User: The target is UPF0102 protein DCM51_00045 from Actinomycetes bacterium.

Target sequence: MVPTPSHLLLGRWGEDLAASQLAALGWTILARQWRCPQGEADLIARDVDTGDLVVCEVKTRSSTRFGSPLEAITPQRMRRLQCVAYEWMRRFGHHGPVRIDAMAIIAPHDGSAVTIEHRRGLQ

Starting nanobody: QVQLQESGGGLVQAGDSLRLSCAASGRTLSLFSMGWFRQAPGKEREFVAGINWSGGKTHYADFVKGRFTISRDNVKNTVYLQMNSLKPEDTAVYYCAALPINIQTFSAEFVAYWGQGTQVTVSS

Predicted starting complex, target first:
């Protein structure tokens, strides 16, 4: 069996996979790991179909033993992501609609199929 | 943004073995399902073997009949095709291919990145 990424690298691998998934949809990846005084966003992209500026939170785990990765996104985290999105818009002059998405990735330790759930519009 | 380079092809006799390698640069192959395809002169490119992101599941075209084995080493960013009991009918250019991670069907139309190909010639 080819080694699965260690827990130290699983988050980075998951973000790479998420970016690849969005790019395959034709979305433009505008930034990765973007930091500002209000917080950090895993991915910032433009949805090709709607034109929305999307901040996509990526959660990666090896199982659903502790619930869905999407259940870990708290209202406080949502508010911070919204603030990050508005800072992006202010800094780079984007004035269109903003959306917060989440991408939950399960990469099983046994190397079976990866589960990817892309939830659009968390608010 | 993924570059794939095959090696290991050549001229061999029927019954011989060859091992093809496919090295990748740009991005880790663990983000992809991987496959080998082949194309004989005057024919369409056809599926040979496929392997999921981790190496835990493999797929083979019917004509392989247990003679070929696909494997991957995600640490070395490399995919292999071990070809045993080669026949003249196996003569073709062999291509490494990267496909979406959760691909259900290994079809050429879904390939995201192709390698340059390596010639395998099996003489009788």
């Amino acid at each position: 069996m080819v080694p699965t990424p260690s827990h130290l690298l699983l988050g980075r691998w998951g973000e790479d996979l998420a970016a690849s998934q969005l790019a395959a949809l034709g979305w433009t990846i505008l930034a990765r790991q973007w930091r500002c005084p209000q917080g950090e966003a895993d991915l910032i992209a433009r949805d090709v179909d709607t034109g929305d500026l999307v901040v996509c939170e990526v959660k990666t785990r090896s199982s659903t033993r502790f619930g869905s990765p999407l259940e870990a996104i708290t209202p406080q985290r949502m508010r911070r992501l919204q603030c990050v999105a508005y800072e992006w818009m202010r800094r780079f002059g984007h004035h269109g609609p903003v959306r917060i998405d989440a991408m939950a990735i399960i990469a099983p330790h046994d190397g079976s199929a990866v589960t990817i759930e892309h939830r659009r519009g968390l608010q | 943004q993924v570059q794939l380079q095959e090696s290991g092809g050549g001229l061999v006799q029927a019954g011989d073995s060859l091992r093809l390698s496919c090295a990748a640069s740009g991005r880790t192959l663990s983000l992809f399902s991987m496959g080998w395809f082949r194309q004989a002169p005057g024919k369409e490119r056809e599926f040979v073997a496929g392997i999921n992101w981790s190496g835990g599941k493999t797929h083979y075209a019917d004509f392989v009949k247990g003679r070929f084995t696909i494997s991957r080493d995600n640490v070395k960013n490399t995919v292999y095709l071990q070809m045993n009991s080669l026949k003249p009918e196996d003569t073709a250019v062999y291509y490494c291919a990267a496909l979406p991670i959760n691909i259900q069907t290994f079809s050429a139309e879904f390939v995201a990145y192709w390698g340059q190909g390596t010639q395998v010639t099996v003489s009788s």

Reply: All structures and binding outcomes here are computed predictions, not measurements.

User: Numbering each chain sequentially, what happens with W53M and N102L in the nanobody?

Reply: W53 in CDR2 lies against target T4, W13, A107, G111 and V114 and hydrogen-bonds to the S112 backbone. N102 in CDR3 bonds to the target's V114 backbone. Predicted affinity is far lower than the starting design's, and no reliable pose emerges. Losing the broad ring, the bonding amide or both could be responsible.

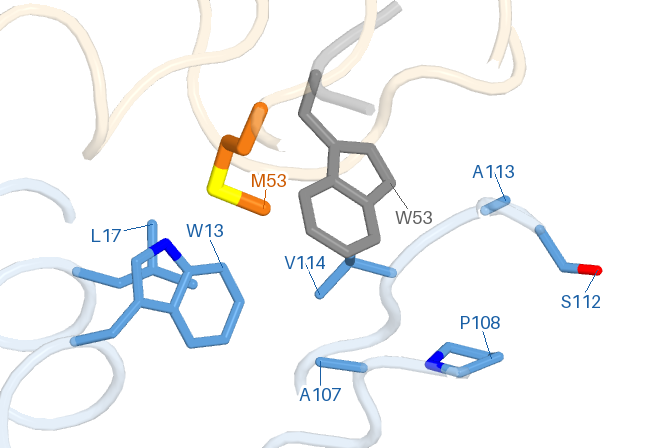
W53M near target W13, A107 and V114, with the old side chain gray, the new one orange and target residues blue. Dashes in these pictures mark polar contacts in a single prediction; a bond that most other predictions lack is treated as absent in the text.

User: What about R27H with N102L?

Reply: R27 in CDR1 hydrogen-bonds to target S20, and N102 to target V114. Again predicted affinity is much lower, with the binding geometry uncertain. N102L is a shared suspect, since leucine's side chain cannot hydrogen-bond, but neither variant isolates it.

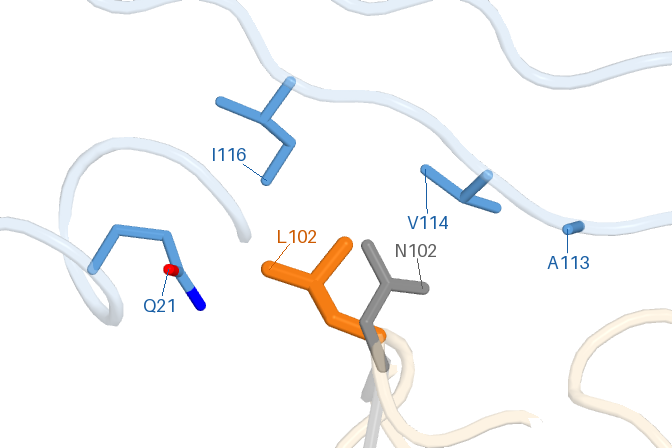
N102L beside target A113 and V114.

User: And G56S?

Reply: G56 in CDR2 only grazes target G111. Predicted affinity is higher, making this variant the incumbent. S56 rests against that glycine and hydrogen-bonds to its backbone, suggesting that a small hydroxyl suits this exposed loop.

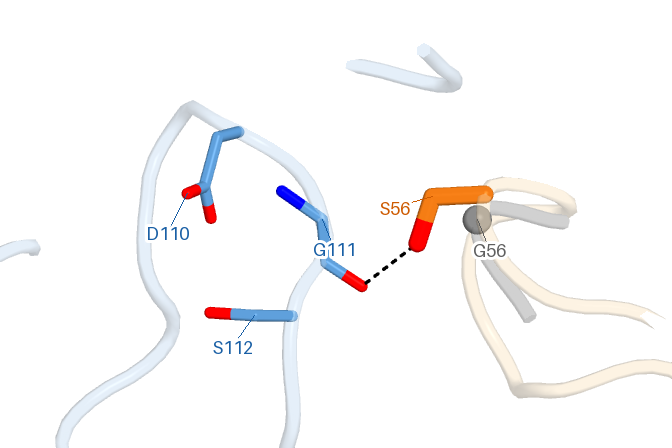
G56S beside target D110, G111 and S112.

User: How do S30F, W53Q and S54W fare?

Reply: S30 in CDR1 hydrogen-bonds to target W13, W53 spans target W13 and the G111 loop, and S54 in CDR2 bonds to that loop's backbone. The variant has far lower predicted affinity and no dependable pose. Bulky rings replace small hydrogen-bonding groups while a central ring disappears; any of these changes could hurt.

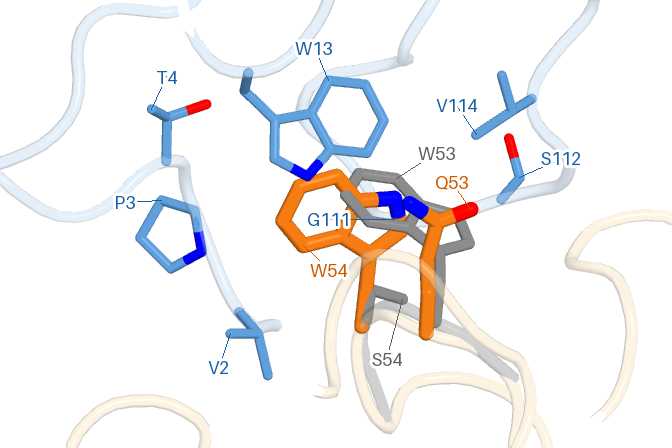
W53Q and S54W, overlaid on the incumbent's pose, near target W13, G111 and V114.

User: What do S54R and I101V do?

Reply: S54 touches and bonds to target G111, while I101 in CDR3 contacts target W13, L17 and V114. Predicted affinity ends up much lower.

R54 bonds to the backbone of target A107, P108 and H109. V101 gains a backbone bond with target V114 but leaves W13. Binder S56 switches from target G111 to D110, binder Q104 reaches target A113, and binder S30 loses its bond to target W13. The new contacts apparently cannot replace those lost at W13 and G111.

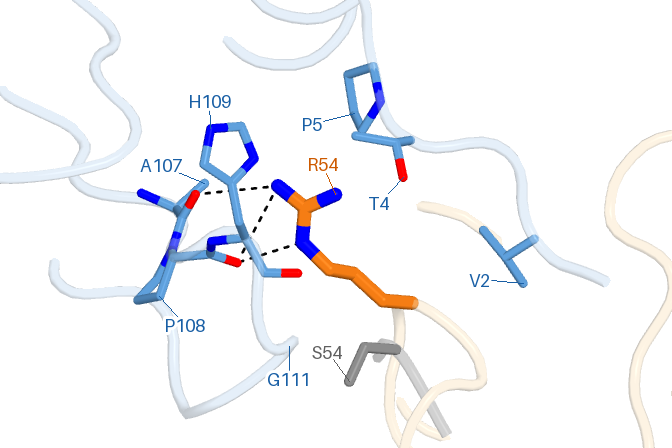
S54R near target A107, P108, H109 and G111.

User: And N52S, W53F and G55S, all in CDR2?

Reply: N52 bonds to the target's G111 backbone, W53 bonds to its G111 and S112 backbone amid broad packing, and G55 has no lasting contact. Predicted affinity is far lower, and the nanobody cannot be placed reliably. Phenylalanine lacks tryptophan's size and ring NH, and serine has less reach than asparagine, though the cause remains unresolved.

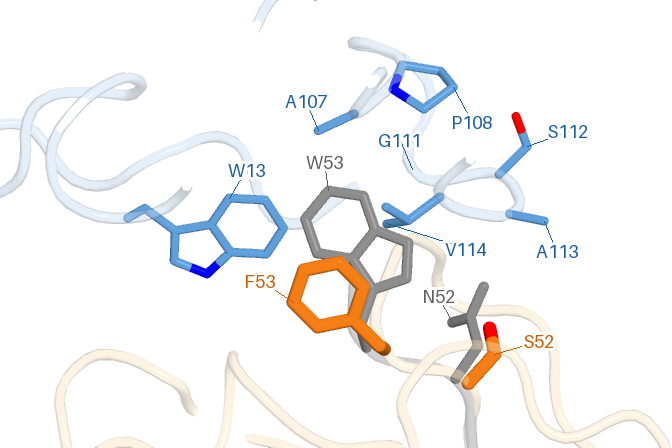
W53F and N52S, overlaid on the incumbent's pose, near target W13, G111 and S112.

User: What comes of S30G with G55A?

Reply: S30 bonds to target W13, whereas G55 has no regular partner. This pair gives much lower predicted affinity, without a trustworthy pose. The lost hydroxyl may matter, or alanine may strain a CDR2 turn that needs glycine.

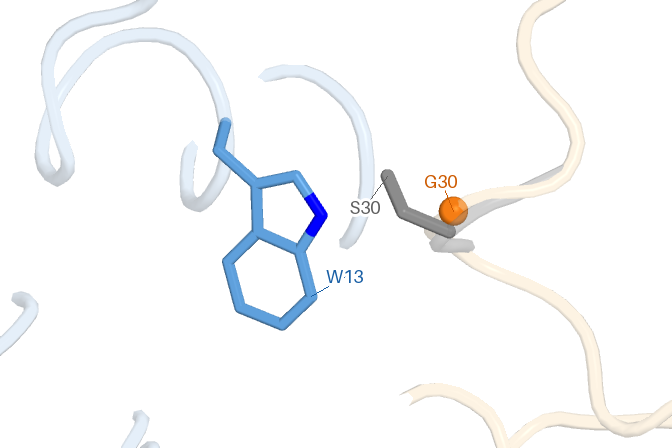
S30G, overlaid on the incumbent's pose, beside target W13.

User: How about L31I and F106Y?

Reply: L31 in CDR1 sits against the target helix at W13, D16 and L17; F106 in CDR3 makes no consistent contact. Predicted affinity is higher, and both mutations join G56S in the incumbent. I31 keeps the same partners and Y106 gains none, so the contacts leave the improvement unexplained.

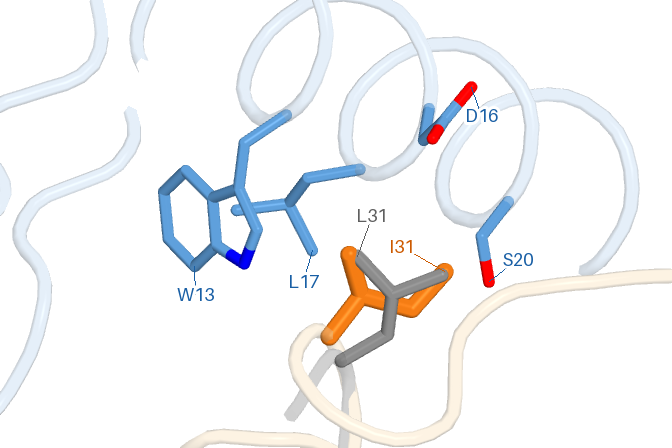
L31I against target W13, D16 and L17.

User: And S33A with Q104T?

Reply: Neither S33 in CDR1 nor Q104 in CDR3 steadily touches the target. Predicted affinity is essentially unchanged, so the incumbent stays. The replacements also make no lasting contact, which may explain the tolerance.

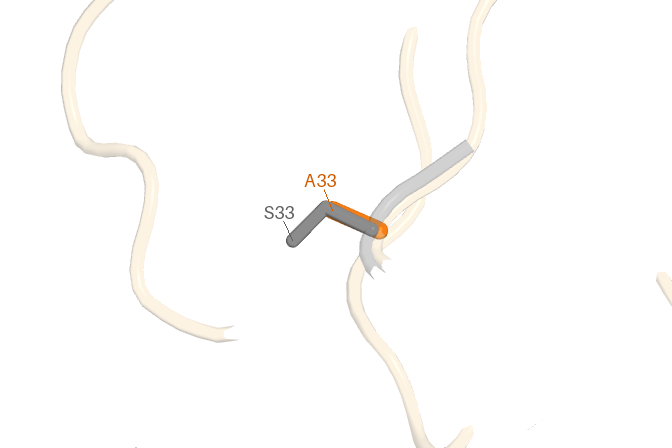
S33A, with no target residue near enough to draw.

User: What does S30W do alone?

Reply: S30 hydrogen-bonds to target W13 through both backbone and side chain. With tryptophan, predicted affinity is lower. W30 keeps the backbone bond and leans on target W13, but the side-chain bond is gone. Added packing seems a poor substitute for the hydroxyl.

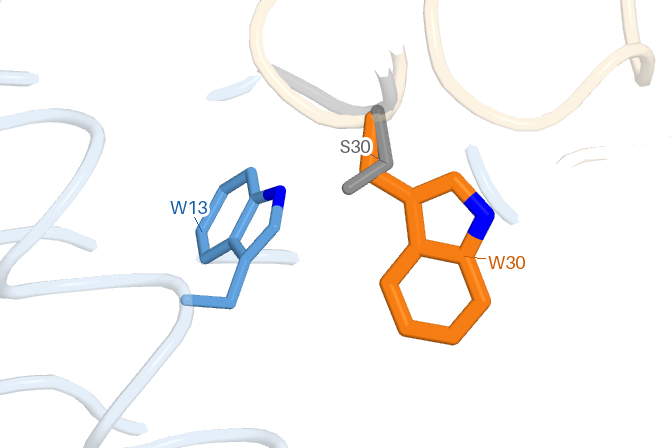
S30W beside target W13.

User: What about I31F, S54G and S56I?

Reply: I31 contacts target W13, D16 and L17, while both serines bond to the target's G111 backbone. Predicted affinity is far lower, and no convincing pose results. The CDR2 hydroxyls are gone and phenylalanine may crowd the helix, but these effects cannot be separated.

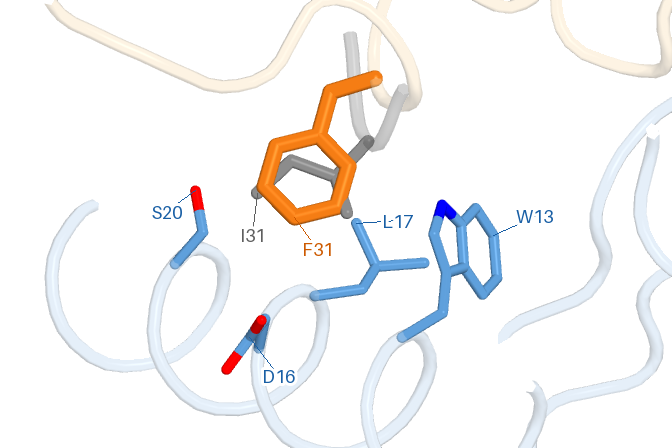
I31F near target W13, D16 and L17.

User: How do I103T, Q104T and T105N fare?

Reply: None of these CDR3 residues holds a steady target contact. The variant has higher predicted affinity and becomes the incumbent. The new residues make no steady contact either, so any reason is speculative; they might favor a loop shape that positions binder I101 and N102.

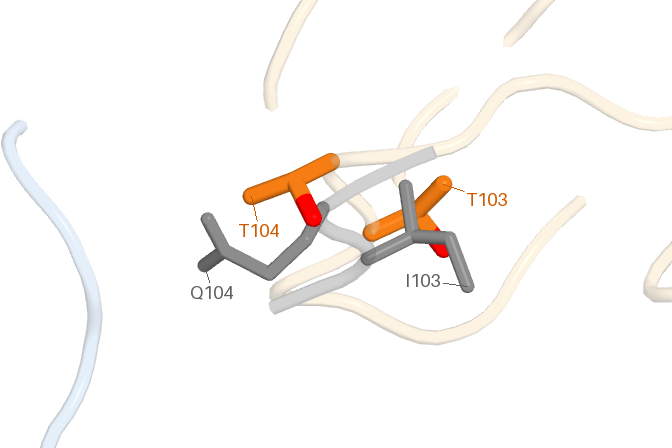
I103T and Q104T, with no target residue close enough to show.

User: And F32Y, N52H and S54E?

Reply: F32 in CDR1 brushes target S20, while N52 and S54 bond to the target's G111 backbone. Predicted affinity comes out much lower, with the pose unclear. Larger side chains may disrupt those bonds, and glutamate could be repelled by target D110.

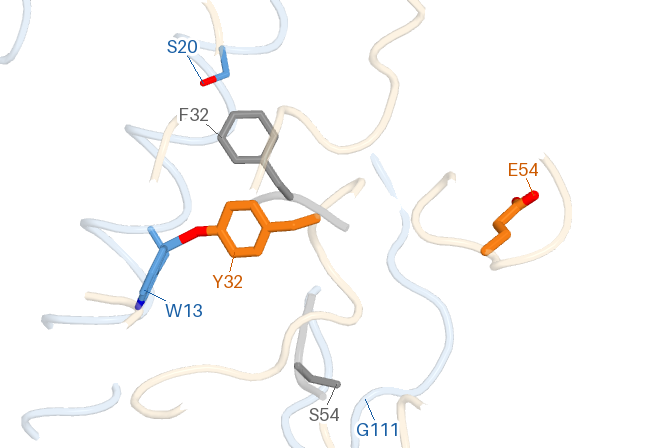
F32Y and S54E with target W13, S20 and G111.

User: What happens with I31D and N52G?

Reply: I31 covers target W13, D16 and L17, and N52 bonds to target G111. Far lower predicted affinity follows, with no reliable placement. Aspartate would bring a charge onto a largely hydrophobic patch beside the target's acidic D16, and glycine removes a bonding amide. Either could be costly.

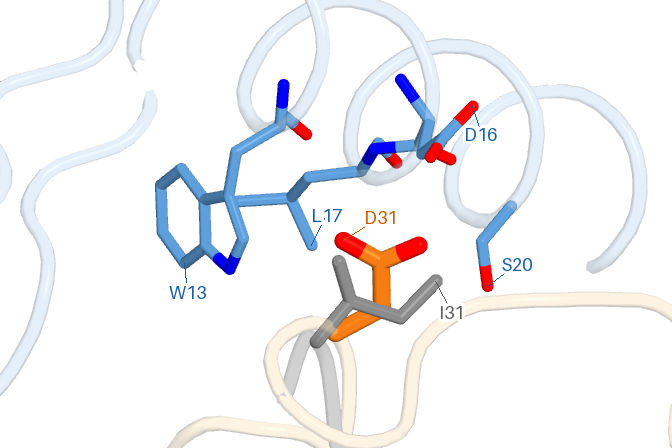
I31D, overlaid on the incumbent's pose, near target W13, D16 and L17.

User: And I101T?

Reply: I101 nestles against target W13, L17 and V114. This mutation alone makes predicted affinity much lower. T101 retains only target V114, and binder W53 loses contact with target A107. Threonine is probably too short and polar to bridge helix and loop. Valine, also shorter, likewise loses target W13 in its variant.

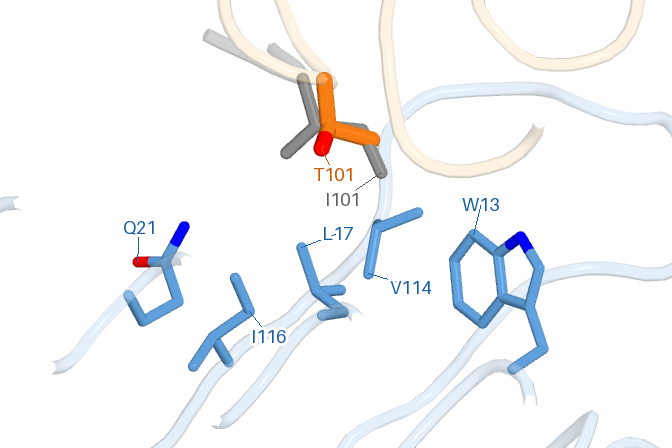
I101T near target W13, L17 and V114.

User: Which design is best overall?

Reply: The incumbent carrying L31I, G56S, I103T, Q104T, T105N and F106Y. Its predicted affinity is far higher than the starting design's, and its interface is modelled with confidence.

Final sequence: QVQLQESGGGLVQAGDSLRLSCAASGRTLSIFSMGWFRQAPGKEREFVAGINWSGSKTHYADFVKGRFTISRDNVKNTVYLQMNSLKPEDTAVYYCAALPINTTNYSAEFVAYWGQGTQVTVSS

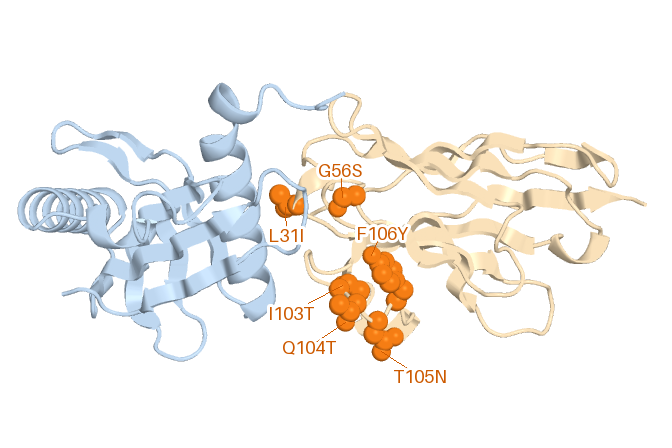
The final complex, with the target pale blue, the binder pale orange and side chains that differ from the start as orange spheres.

User: What does this target want from a binder?

Reply: The predictions favor hydrophobic cover over target W13, L17 and V114, supplied by binder I31, W53 and I101. They also favor compact polar side chains: binder N52, S54 and S56 bonding to the target's G111 backbone, N102 to its V114 backbone, and S30 to its W13. Single mutations support S30, S56 and I101; the others rest on contacts and combined changes. Binder positions 103 to 106 accept more polar residues without steadily touching the target.

The predictions disfavor a shorter, polar residue at binder position 101 and bulk at 30. Less directly, they argue against replacing the binder's W53 or N102, putting charge at 31, or enlarging or stripping away the CDR2 side chains that hold the target's loop.